# Reading a minibinder interface with a Sel1 repeat protein

The binder covered a mostly helical surface where leucine, valine, methionine and alanine lay among polar and acidic side chains. This surface belonged to a Sel1 repeat family protein from *Thioflexithrix psekupsensis*.

Target sequence, possibly a single domain: MTACASSDSDLIAQLRQKADNGDVTAQYQMGLLFYNGRGVTLDLSQAAQWFTQAAEQNHGEAQFNLGVLYEYGQGVEADPTQALYWYMLAAQQSVEQSAEALNALLPTLDLEQQSQALEKVAQFNAKHNLSVSIQQEITEPPPNPHSPTEPTEPIQNQQNH

Starting binder, 65 residues: RYLALIRYLIERSGLPAAEQQRLLDEFEEEVAVVDDIADPGSAQGAYLPILLRIATEVVEARARR

Predicted complex (target, then binder):
Amino acid sequence: MTACASSDSDLIAQLRQKADNGDVTAQYQMGLLFYNGRGVTLDLSQAAQWFTQAAEQNHGEAQFNLGVLYEYGQGVEADPTQALYWYMLAAQQSVEQSAEALNALLPTLDLEQQSQALEKVAQFNAKHNLSVSIQQEITEPPPNPHSPTEPTEPIQNQQNH
Amino acid sequence: RYLALIRYLIERSGLPAAEQQRLLDEFEEEVAVVDDIADPGSAQGAYLPILLRIATEVVEARARR
């Protein structure tokens, strides 16, 4: 009888409350829970919704994950032009793997589609730029180029010696 | 090959031809600096910020008109 014990359900409910209140990190974490089916039933549509909220607040990893969902039609209708747009935003923040994903996707689209995505990025930057000159999405991280845990090797099996 | 892409965006921008050429020249000059300094693998990651900066300048210049 544990009336005040925190459980995974309680922690997820607290995280959900923060995410509903606009906490960008909580929104990203809710997206991950639904994407992986961790503590909740896997639901890629909800993952996309949570990642979208975080991505609109310029959360880089959420932008990358949303790009993946749009590229492969997971929880959303596949839209590779929109995937390119989100990958470009993520890569602008040096999110690891996003430049590789962007460069792999880019040549599969025609110039009109590529330009549409690029223009959306430029418009996003212009609309959000009241904070961009302070946050500096153009600074590459020289010492630590990748995410906190994942190496920069996108496909290890492609290196067969 | 961001050159074809940035050229496409600049040519559709409606900006004066001299400004279009200046933006293209700026893109190519910044890319050349990266080519001179960076390793080939690192250079690929460095071109994207140049692309995005020039594209944002295009959108902002259009908004001022």

All structures and binding effects here were computational predictions, and none was measured.

Initially, the binder's first helix laid L5, Y8 and L9 along the target's L111 to L118 stretch. Its third helix contributed L48, L51, L52, A55 and V59, plus a salt bridge from R62 to target E119. Each design was built from and compared with the baseline, meaning the best design so far. All changes were in the binder.

## L52M+E60D

The predicted interface after L52M+E60D was less stable. Methionine kept leucine's contacts with target Q92 and V121 and reached M88, while either acid at position 60 only grazed target A126. Extra contact did not guarantee improvement.

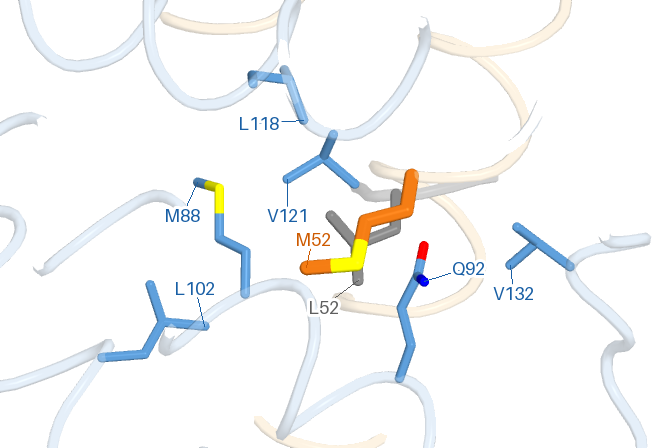
L52M near target M88, Q92 and V121, with the old side chain gray, the new one orange and target residues blue. Dashes in these pictures mark polar contacts in a single prediction; a bond that most other predictions lack is treated as absent in the text.

## A4L+L52Q

For predicted binding, A4L+L52Q was highly detrimental. A4 had merely brushed target L111, whereas L52 had rested against Q92 and V121. The variant could not be placed reliably, perhaps because a polar amide suited that partly nonpolar site poorly, though A4L may have contributed.

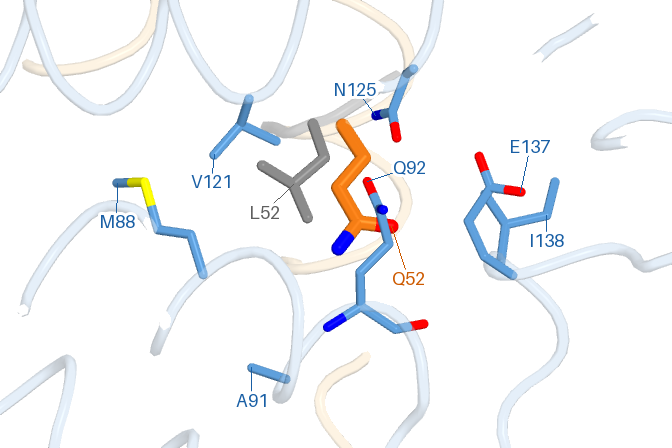
L52Q laid onto the baseline pose, near target M88, Q92 and V121.

## E60D

The prediction was that E60D alone weakened binding. The shorter acid lost its faint contact with target A126, and the binder shifted, moving its L9 from target L118 to E119. Losing that leucine pairing may explain the cost.

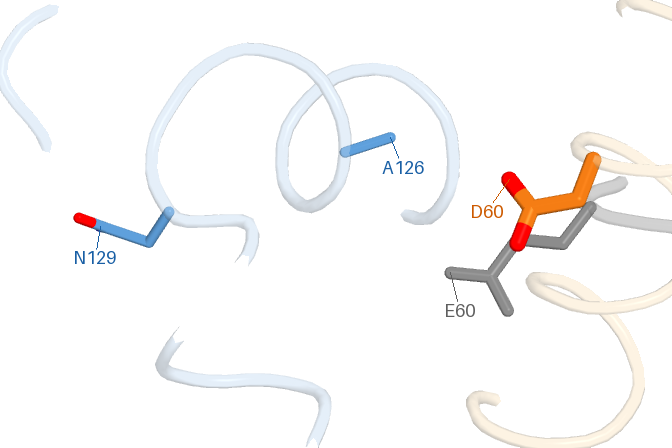
E60D beside target A126 and N129.

## Y8H

With Y8H, binding was expected to decrease relative to the baseline. Tyrosine had covered target L111, E112 and S115; histidine kept L111 and hydrogen-bonded to E112. Binder R12 gained a salt bridge to target E112, and binder Q44 met target N103, but these apparently could not replace the larger ring's packing.

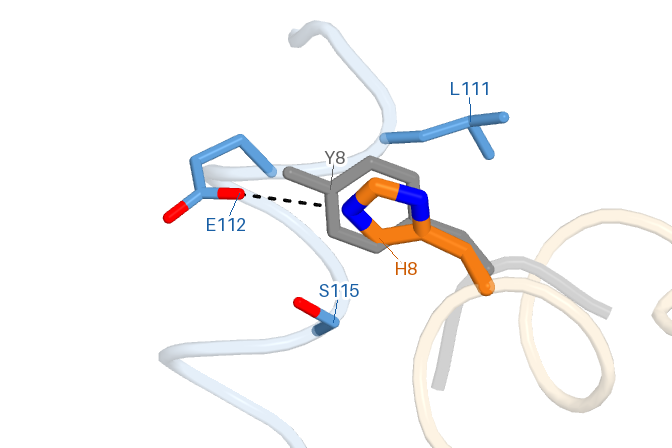
Y8H beside target L111, E112 and S115.

## L51F+L52S

There was reason to expect much weaker binding from L51F+L52S. The leucines had engaged target L118, Q92 and V121, and without them no dependable pose emerged. Crowding at 51, lost nonpolar surface at 52, or both could have been responsible.

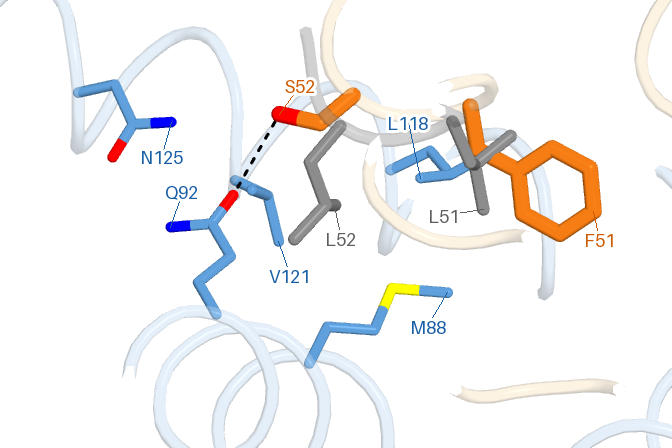
L51F+L52S near target Q92, L118 and V121.

## Y2F+T56Y

Versus the baseline, Y2F+T56Y was predicted to bind far worse. Position 2, in a loop, stayed against target L106. T56, in the third helix, had skimmed target A122 and N125, while tyrosine skimmed only A122. The binder shifted and picked up other contacts, possibly to accommodate the bulky ring.

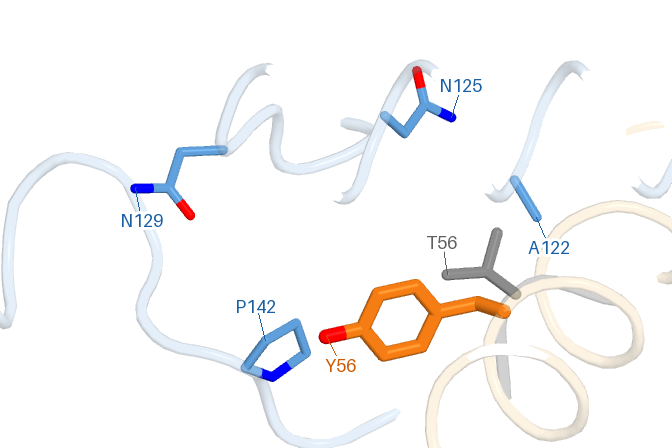
T56Y near target A122, N125 and N129.

## E30Q

The modelled interface after E30Q was more stable, and this design became the baseline. Neither side chain at this second-helix position held a steady target contact, although binder L9 gained one with target E119. Removing a negative charge might have helped near an acidic target, but the contacts left the gain unexplained.

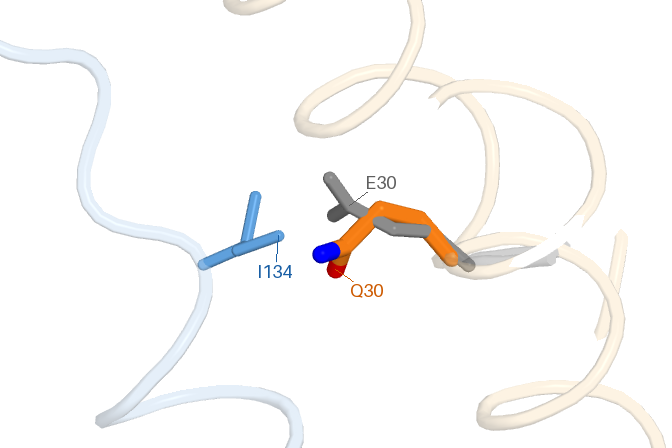
E30Q and target I134, with the old binder laid onto the new pose.

## A4E+L52F

As far as predicted binding went, A4E+L52F was beneficial, and both changes joined E30Q in the baseline. Position 4 still only brushed target L111. Phenylalanine retained target Q92 and V121 and added M88, L118 and V132. A broad ring filling this largely hydrophobic site was the likelier explanation, although A4E's share was not isolated.

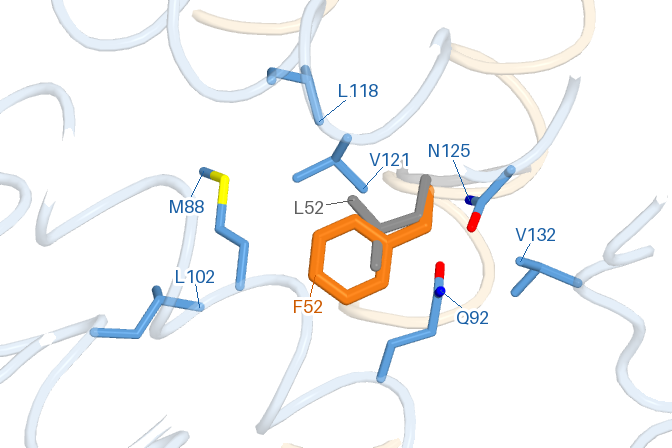
L52F among target M88, Q92, L118, V121 and V132.

## R12K+S42T

The computed verdict was that R12K+S42T greatly weakened binding. Neither position, in the first and third helices respectively, touched the target steadily before or after. Binder R1 and Y8 gained interactions, but T56 lost the packing and hydrogen bond it now had with target N125. Any effect was presumably indirect.

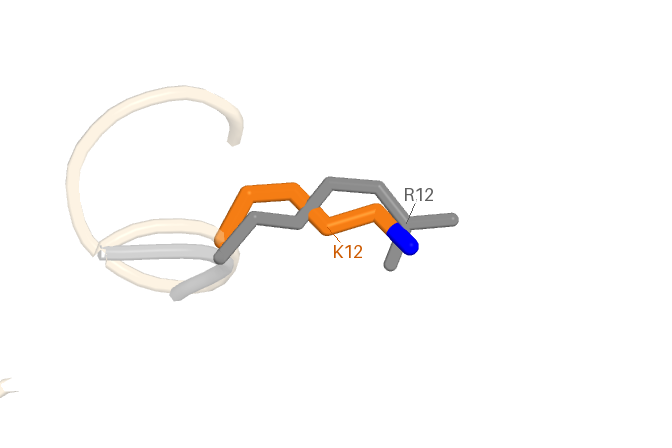
R12K, with the old binder laid onto the new pose and no target residue close enough to draw.

## L48V

With L48V, binding was expected to fall far below the baseline. Leucine had lain against target A99 and L102; valine met A91 and L102, and binder T56 stopped packing against target N125. Valine is shorter and branches nearer the backbone, so it may have seated the helix differently.

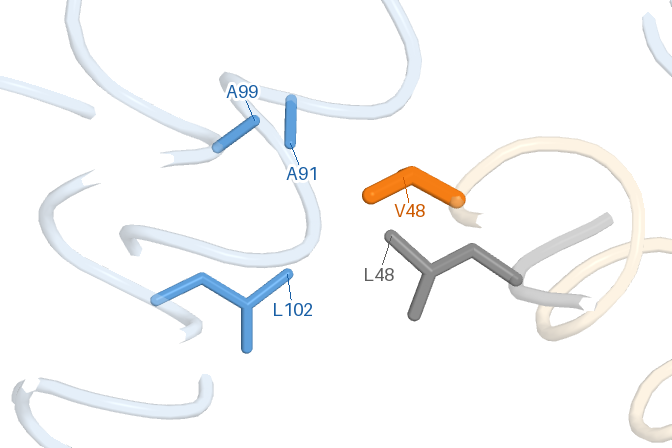
L48V beside target A91, A99 and L102.

## Y8H+F52L

There was reason to expect weaker binding from Y8H+F52L. Restoring leucine gave up target M88 and L118. Histidine again hydrogen-bonded to target E112, accompanied by binder R12's salt bridge. Because Y8H had already been unfavorable alone, the loss could not be assigned solely to F52L.

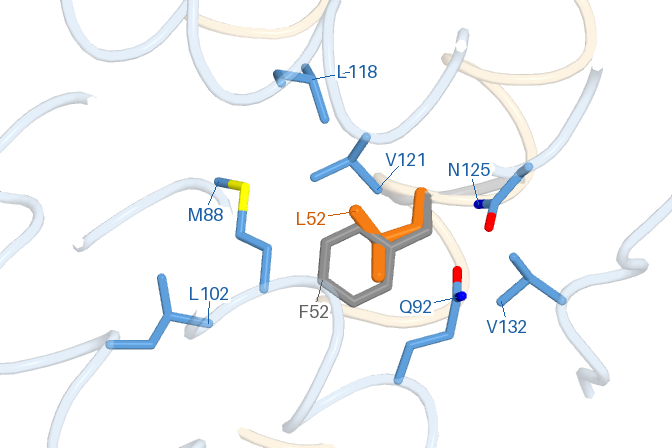
F52L among target M88, Q92, L118 and V121.

## F52E+R53K

Against the baseline, F52E+R53K was predicted to bind far worse. F52 had occupied the hydrophobic site, with neighboring R53 against target V132, and the variant had no reliable placement. Burying a carboxylate is costly, which made F52E the likelier cause.

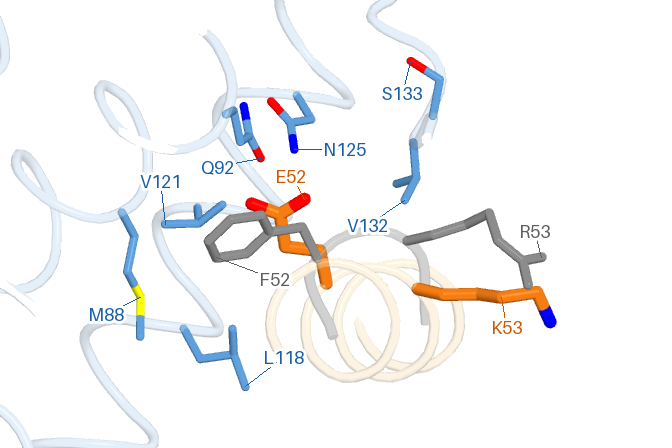
F52E+R53K near target M88, V121 and V132.

## Y2F+V59A

The computed interface after Y2F+V59A was much less stable. Phenylalanine lacked the hydrogen bond that Y2 made to target N103 in this baseline, and it scarcely reached L106. Alanine kept target A122 but lost Q123, while binder T56 lost its packing against target N125. Either change could have mattered.

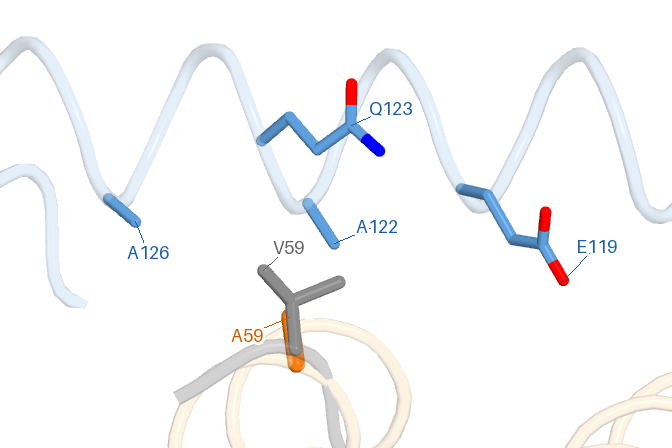
V59A beside target A122 and Q123.

## V59S+E60R

For predicted binding, V59S+E60R was detrimental. Serine, like alanine, retained target A122 but lost Q123. Arginine replaced a glancing contact at target A126 with a hydrogen bond to the backbone of L130, which may have partly offset the lost packing.

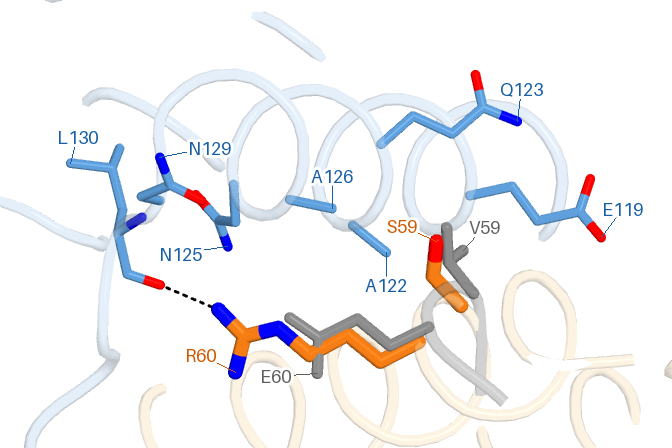
V59S+E60R near target A122, Q123, A126 and L130.

## L9N+L51V

The prediction was that L9N+L51V weakened binding. Both positions still touched target L118, but a polar amide and a shorter branch probably covered it less well. Binder I50 also lost target I134, despite gains at binder E4 and Y8.

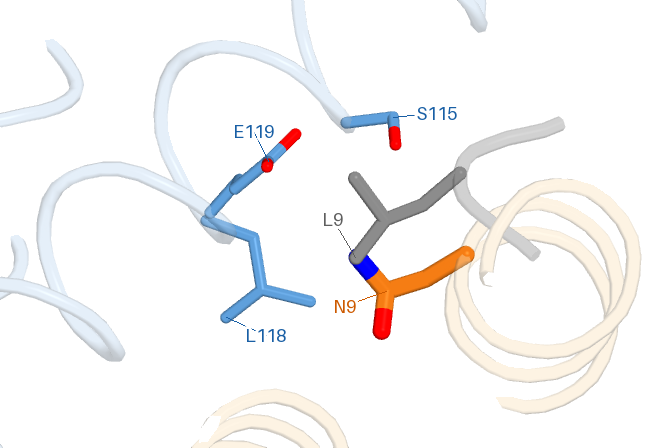
L9N beside target S115, L118 and E119.

## A55M

With A55M, binding was expected to drop sharply from the baseline. Alanine had sat against target L118, and methionine added E119 and A122. However, binder T56 traded target N125 for V132, and binder V59 lost target Q123. The longer side chain may have disturbed a close fit between helices.

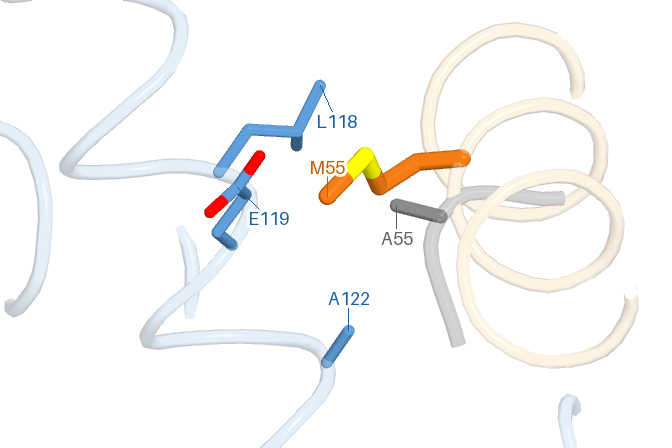
A55M beside target L118, E119 and A122.

## I6Y+I50L

There was reason to expect much weaker binding from I6Y+I50L. I6, in the first helix, had grazed target L118, and I50, in the third, had rested on loop residue I134 of the target. Neither replacement held a steady contact. Binder L9 and T56 also lost target L118 and N125 respectively, suggesting wider repacking.

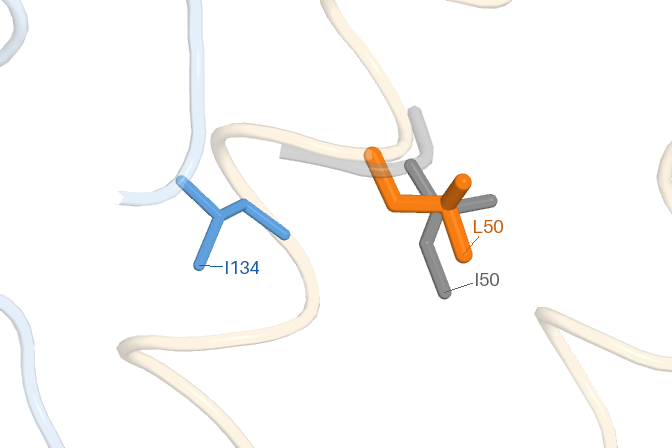
I50L beside target I134.

## A4E+E30Q+L52F

The best design overall carried A4E+E30Q+L52F. It was predicted to bind far better than the start, with a confidently modelled interface.

Final sequence: RYLELIRYLIERSGLPAAEQQRLLDEFEEQVAVVDDIADPGSAQGAYLPILFRIATEVVEARARR

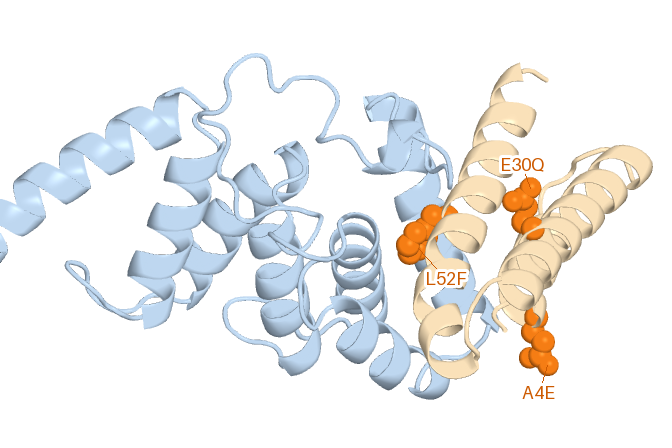
The final complex, with the target pale blue, the binder pale orange and the side chains changed by A4E+E30Q+L52F as orange spheres.

## What this target wanted from a binder

The predictions favored nonpolar cover around target L118, supplied by binder L5, L9, L51 and a small A55. At binder position 52, the best design had phenylalanine reaching target M88, V121 and V132. Leucine was preferred to valine at 48, and tyrosine to histidine at 8. Paired changes gave less direct support for keeping I50 and V59.

Polar links completed the interface: binder Y2 to target N103, binder T56 to target N125, and binder R62 to target E119. Loss of the T56 packing repeatedly accompanied large predicted declines, though it was never shown to cause them.

The predictions argued against bulk at binder position 55 and shortening E60 to aspartate. More tentatively, they disfavored polar or charged side chains at 52, a large ring at 56 and small residues at 59. New contacts generally did not compensate for disturbing the existing packing.